Scientist: The target is a bacterial toxin: MLSYRLSKRAEKDLGNIAVYSIQNFGLRQARLYRDGLFKTFDMICEFPMIGSDQNHIKKNVRRQVYESHSIYYRIDANAIFILRILGPGEDPLRHLT

The starting binder is a nanobody, numbered sequentially along its chain: QVQLQESGGGLVQPGGSLRLSCAASGFTLSVLGSYWVRQAPEKGLEWVSVITGDGGNTYYADSVKGRFTVSRDNAKNTLYLQMNSLKPEDAAQYYCAKIVFTSSYRLDDVRGQGTQVTVSS

Backbone model:
Amino acid sequence: MLSYRLSKRAEKDLGNIAVYSIQNFGLRQARLYRDGLFKTFDMICEFPMIGSDQNHIKKNVRRQVYESHSIYYRIDANAIFILRILGPGEDPLRHLT
Amino acid sequence: QVQLQESGGGLVQPGGSLRLSCAASGFTLSVLGSYWVRQAPEKGLEWVSVITGDGGNTYYADSVKGRFTVSRDNAKNTLYLQMNSLKPEDAAQYYCAKIVFTSSYRLDDVRGQGTQVTVSS
């Protein structure tokens, strides 16, 4: 099973998601959403090819959906590299380039 | 190890003001967000305010909007909650919390021991 790393932009995406979910849904639901998101990261590490191919946006980028967010990642030699975690209305062409 | 210590609570009359402080100590990898929560007797935790790690976005619960202001001093690793126009329903134990990004690439919430706010009725 590979490990994962996050880009600096993905770390910021994660922080914004955590804060916004508290504001919109409260502490309990924000925790549940966060837990599911990290479980999805683990699933990508176990099955790196599970995400859909995104060659139309950027070569070697894959996309896995969790609820209202899309996890964009690439498969490096020794790790999964999570590039972005984009929400509804965020254009991957604008945010991945 | 990150530790948080709240202070500045006390007894205040309705309409009064208090300023809570939350001092952080220890090493941390990354703070992605900070928030204040409160707990009144026989009630669950209620979030009061939340701020992103870069300070770019700040949010307040409807019950405190216009009366409470969250701020921070990064040089002192301190988060503040200015509470104005206090009401009896604001009486609670107030906790600060930080959402940290750990070296194992997970999020964790660190919470202090709290400080008591009492509003005379």

Colleague: Every structure and outcome here is a computed view of the interface, not a laboratory measurement.

Scientist: Does changing the binder's Y to N at position 35 and Y to W at position 59 weaken or strengthen the association?

Colleague: It is predicted to weaken it greatly, leaving no reliable pose. In the parent, our best design so far, Y35 rests against target I22 and L27, and Y59 against target V19 and Q23. Asparagine may cover too little, or tryptophan may crowd the helix.

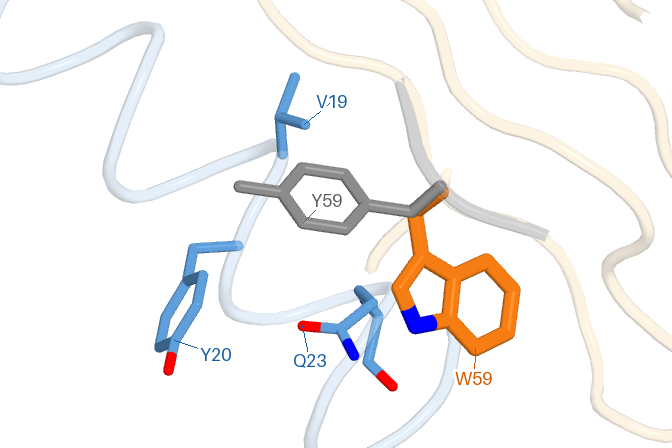
Y to W at position 59, overlaid on the parent's pose, with the old side chain gray, the new one orange, and target V19, Y20 and Q23 blue. These views use one predicted model apiece and draw its polar contacts as dashes; a bond that most other predictions lack is treated as absent in the text.

Scientist: So if I introduce L to I at position 32 and Y to L at position 59, does binding go down?

Colleague: Yes, predicted binding drops sharply, and the binder's placement becomes uncertain. The parent's L32 lies against target G15, where the helix backbone is exposed. Isoleucine's earlier branch might fit poorly there, or leucine might not replace the ring of binder Y59.

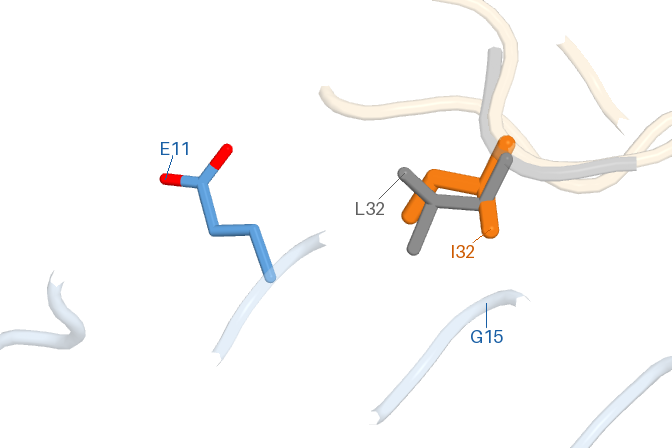
L to I at position 32, overlaid on the parent's pose, with target E11 and G15.

Scientist: Is the effect of V to Y at position 50 on affinity positive, negative or null?

Colleague: Strongly negative in the prediction, with no trustworthy pose. Binder V50 meets target V19, which binder T52 and Y59 also surround. A bulky tyrosine probably has no room there.

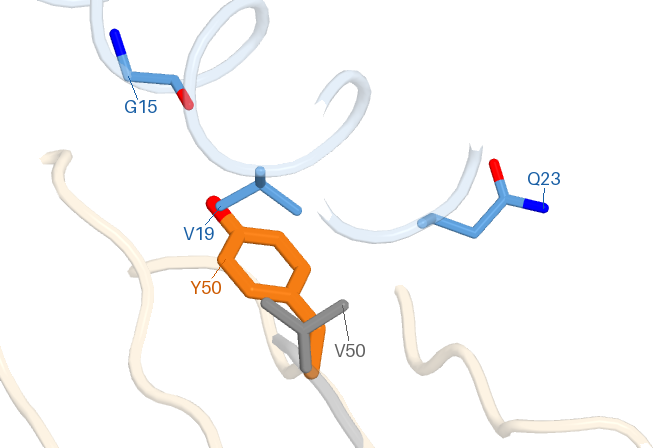
V to Y at position 50, overlaid on the parent's pose, with target G15, V19 and Q23.

Scientist: With G to A at position 33 and Y to N at position 105, is binding tightened or loosened?

Colleague: Tightened, by the look of the prediction, so this becomes the parent. Binder A33 only grazes target V19, as glycine does. In CDR3, N105 gives up tyrosine's packing against target R5 and L6, but keeps the packing and backbone hydrogen bond with target Y4 and adds a side-chain bond to that residue's backbone. An amide suits an exposed strand edge, though alanine may also contribute by stiffening CDR1.

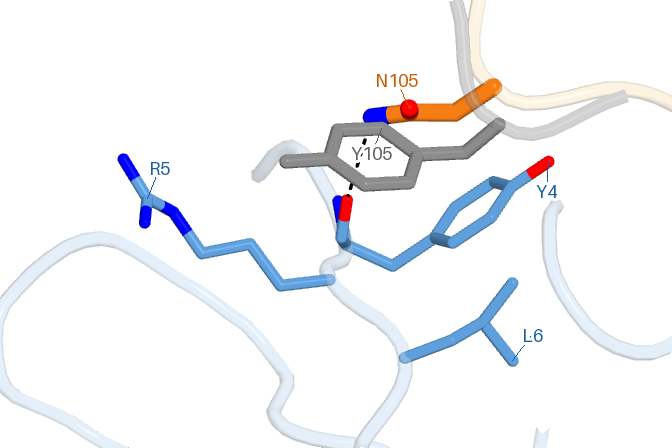
Y to N at position 105, with target Y4, R5 and L6.

Scientist: Does the candidate with N to V at position 105 and L to M at position 107 weaken or strengthen the association?

Colleague: It weakens the modelled association, so the parent stays. Binder V105 touches target Y4 without hydrogen bonding, and M107 keeps leucine's contact with target F38 but not R34. Binder D109 also loses a salt bridge to target R31. New packing by binder I99 and F101 apparently cannot compensate.

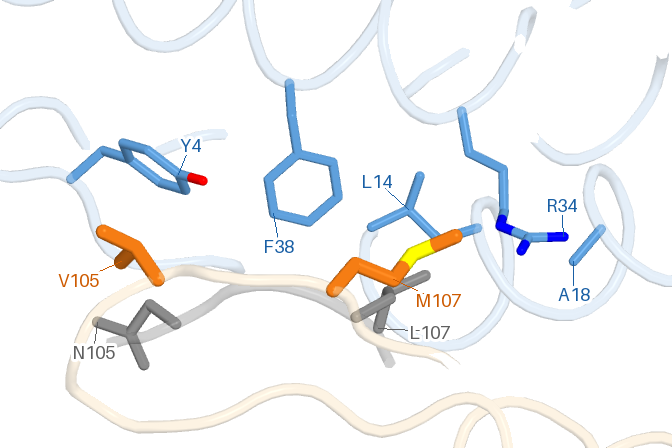
N to V at position 105 and L to M at position 107, with target Y4, L14, A18, R34 and F38.

Scientist: If I introduce D to N at position 109, does binding go down?

Colleague: Yes, computed binding falls steeply, and no dependable pose emerges. The parent's D109 forms salt bridges with target R31 and R34. Asparagine is nearly the same shape but neutral, which suggests the negative charge is what matters.

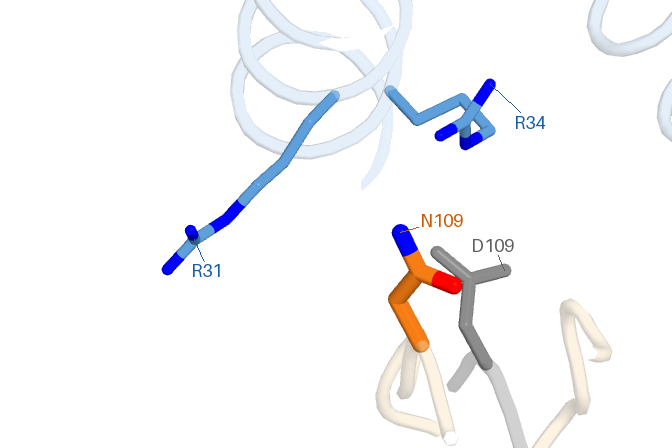
D to N at position 109, with target R31 and R34.

Scientist: Is the effect of N to L at position 57 positive, negative or null?

Colleague: Positive for predicted affinity, and the change is kept. Binder N57 has no consistent partner, whereas L57 settles against target N16 and V19. Leucine seems to extend the nonpolar surface that CDR2 lays over this helix.

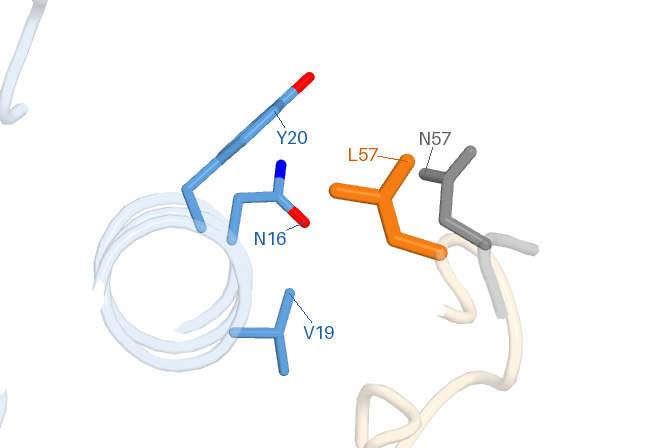
N to L at position 57, with target N16, V19 and Y20.

Scientist: With T to N at position 52 and F to L at position 101, is binding tightened or loosened?

Colleague: Tightened, as modelled, and both changes carry forward. Binder N52 keeps threonine's contact with target V19 and adds a hydrogen bond to target N16. Binder L101 meets target L6 and E11 as phenylalanine does, while binder L32 shifts from target L14 and G15 to E11. The new hydrogen bond is a plausible cause, but neither change is seen alone.

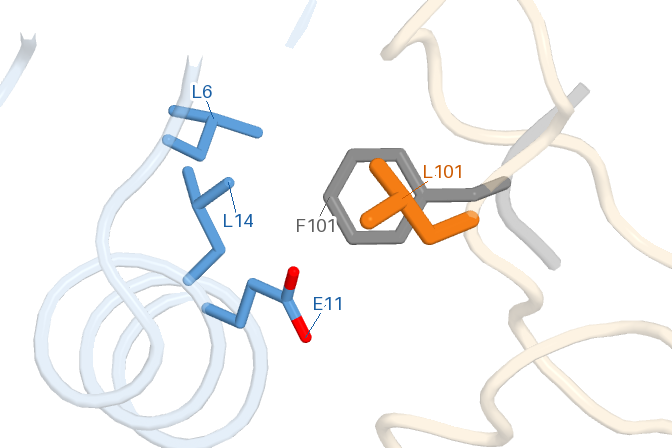
F to L at position 101, with target L6, E11 and L14.

Scientist: Do L to S at position 32 and Y to I at position 59 weaken or strengthen the association?

Colleague: They are expected to weaken it severely, with no convincing placement. The parent's L32 touches target E11, and its Y59 spans target V19, Y20 and Q23. Both replacements are smaller, so either could leave surface uncovered.

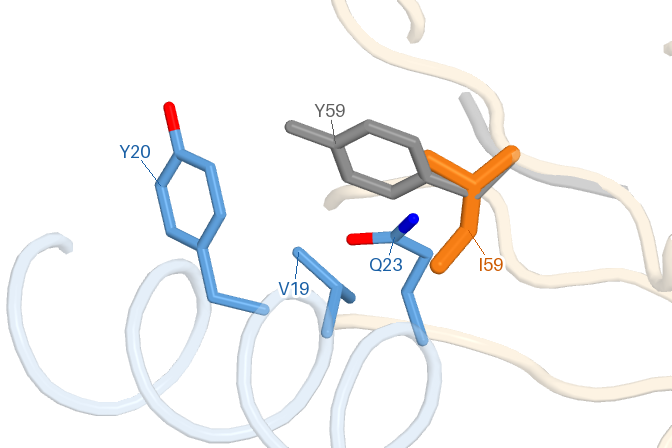
Y to I at position 59, overlaid on the parent's pose, with target V19, Y20 and Q23.

Scientist: If I introduce I to N at position 99 and D to R at position 109, does binding go down?

Colleague: Yes, predicted binding drops a long way, and the pose is unresolved. Binder I99 only brushes target A18, I22 and R34, while binder D109 pairs with that arginine. Reversing the charge probably turns attraction into repulsion, though a polar residue at 99 may cost something too.

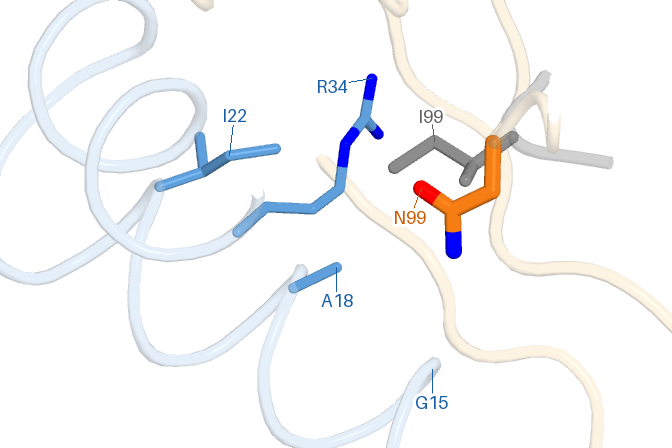
I to N at position 99, overlaid on the parent's pose, with target G15, A18, I22 and R34.

Scientist: Is the effect of S to G at position 30 with Y to T at position 59 positive, negative or null?

Colleague: Very negative for computed affinity. Binder G30 loses serine's faint contact with target E11. Binder T59 still reaches target V19 and Q23, even hydrogen bonding to the latter, but loses target Y20. The ring's breadth may be worth more than that bond, or glycine may loosen CDR1.

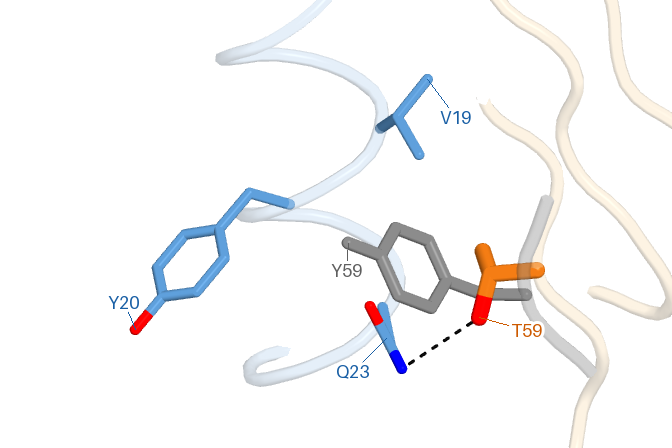
Y to T at position 59, with target V19, Y20 and Q23.

Scientist: With V to I at position 50 and D to N at position 109, is binding tightened or loosened?

Colleague: Much loosened, the prediction says. Binder I50 keeps target V19 and gains I22, which binder Y35 loses. At binder position 109, the salt bridge to target R34 fades to a glancing touch. That change is damaging alone in an earlier parent, so it could explain this result without any help from isoleucine.

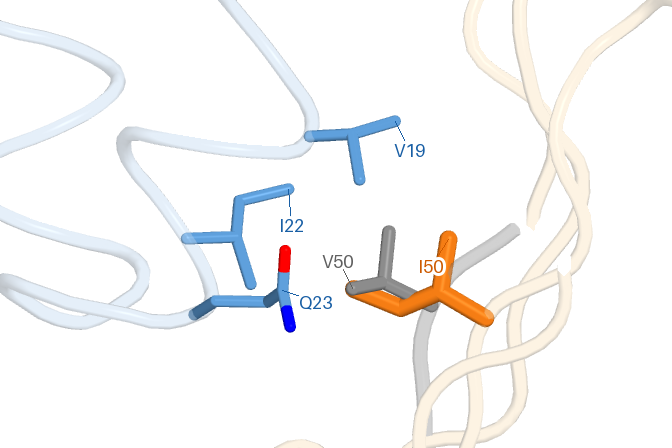
V to I at position 50, with target V19, I22 and Q23.

Scientist: Does L to I at position 57 weaken or strengthen the association?

Colleague: Neither, as predicted, and the parent keeps leucine. Binder L57 lies against target N16, V19 and Y20, while I57 retains only N16. The contacts don't explain why that loss makes so little difference.

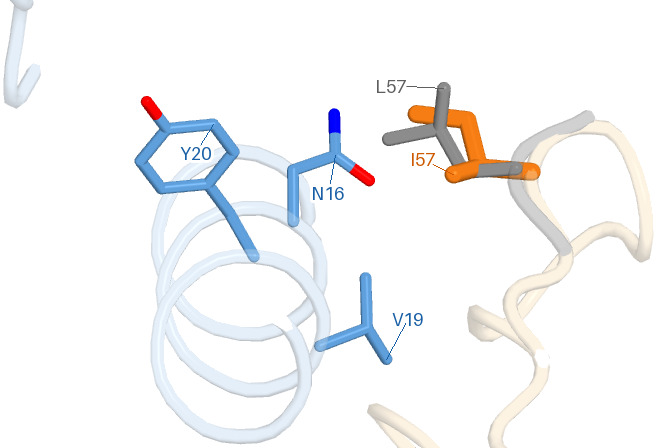
L to I at position 57, with target N16, V19 and Y20.

Scientist: If I introduce L to H at position 32 and I to L at position 51, does binding go down?

Colleague: Yes, modelled binding drops heavily. Binder H32 loses leucine's hold on target E11, while position 51 skims target V19 either way. Binder L101 moves from target L6 and E11 to L14, and binder N105 loses the bond from its backbone to target Y4. The changes appear to displace CDR3, at a cost that new contacts, including a salt bridge from binder D108 to target R31, don't repay.

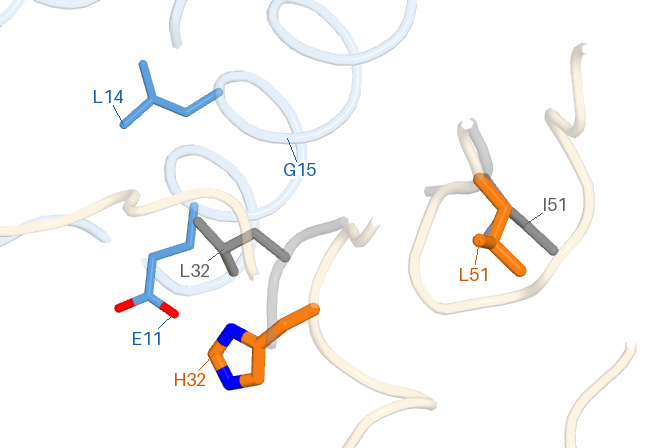
L to H at position 32 and I to L at position 51, with target E11, L14 and G15.

Scientist: Is the effect of L to V at position 57 with R to I at position 106 positive, negative or null?

Colleague: Negative for expected affinity. The shorter V57 loses target Y20 and scarcely reaches N16 and V19. Binder I106 has no lasting contact to replace arginine's salt bridge with target D42. Either loss could outweigh the packing that binder I99 and L101 gain.

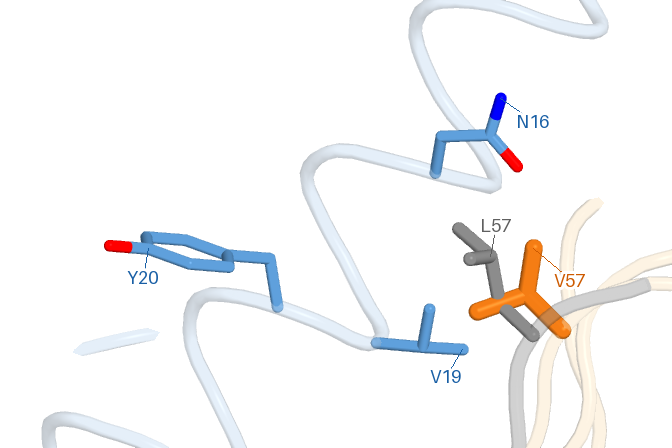
L to V at position 57, with target N16, V19 and Y20.

Scientist: With N to F at position 52 and L to I at position 107, is binding tightened or loosened?

Colleague: Greatly loosened in the prediction, with no credible pose. Phenylalanine cannot make binder N52's hydrogen bond to target N16 and may crowd target V19. Isoleucine may also fit less well than binder L107 against target R34 and F38.

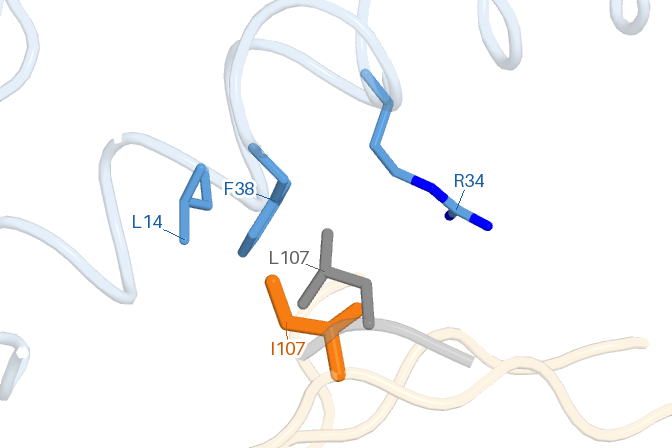
L to I at position 107, overlaid on the parent's pose, with target L14, R34 and F38.

Scientist: Which design comes out best overall?

Colleague: The current parent, carrying A33, N52, L57, L101 and N105. It has a confidently modelled interface and is predicted to bind far better than the start.

Its sequence is: QVQLQESGGGLVQPGGSLRLSCAASGFTLSVLASYWVRQAPEKGLEWVSVINGDGGLTYYADSVKGRFTVSRDNAKNTLYLQMNSLKPEDAAQYYCAKIVLTSSNRLDDVRGQGTQVTVSS

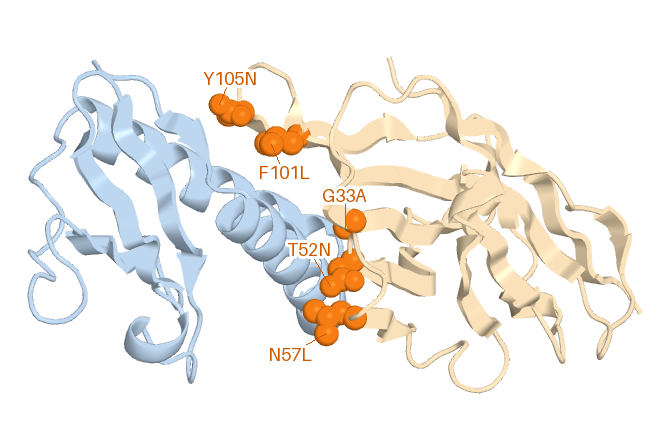
The whole final complex, with the target pale blue, the binder pale orange, and side chains that differ from the start as orange spheres.

Scientist: So what does this target want from a binder?

Colleague: The predictions favor a fitted, largely nonpolar cover over target V19, Y20, I22, Q23 and L27. The binder supplies it through aromatic Y35, W47 and Y59, compact V37 and V50, and leucine or isoleucine at 57. Its L32, L101 and L107 extend the packing to target L6, E11, R34 and F38.

They also favor matched polar partners: binder N52 for target N16, binder N105 for the backbone of target Y4, and binder D54, R106 and D109 opposite target K12, D42 and R34, respectively.

The clearest things to avoid are losing the negative charge at binder position 109 and putting a ring as large as tyrosine at 50. Every candidate replacing binder L32, Y59 or L107 also fares worse, but each carries another change, so those preferences are less certain.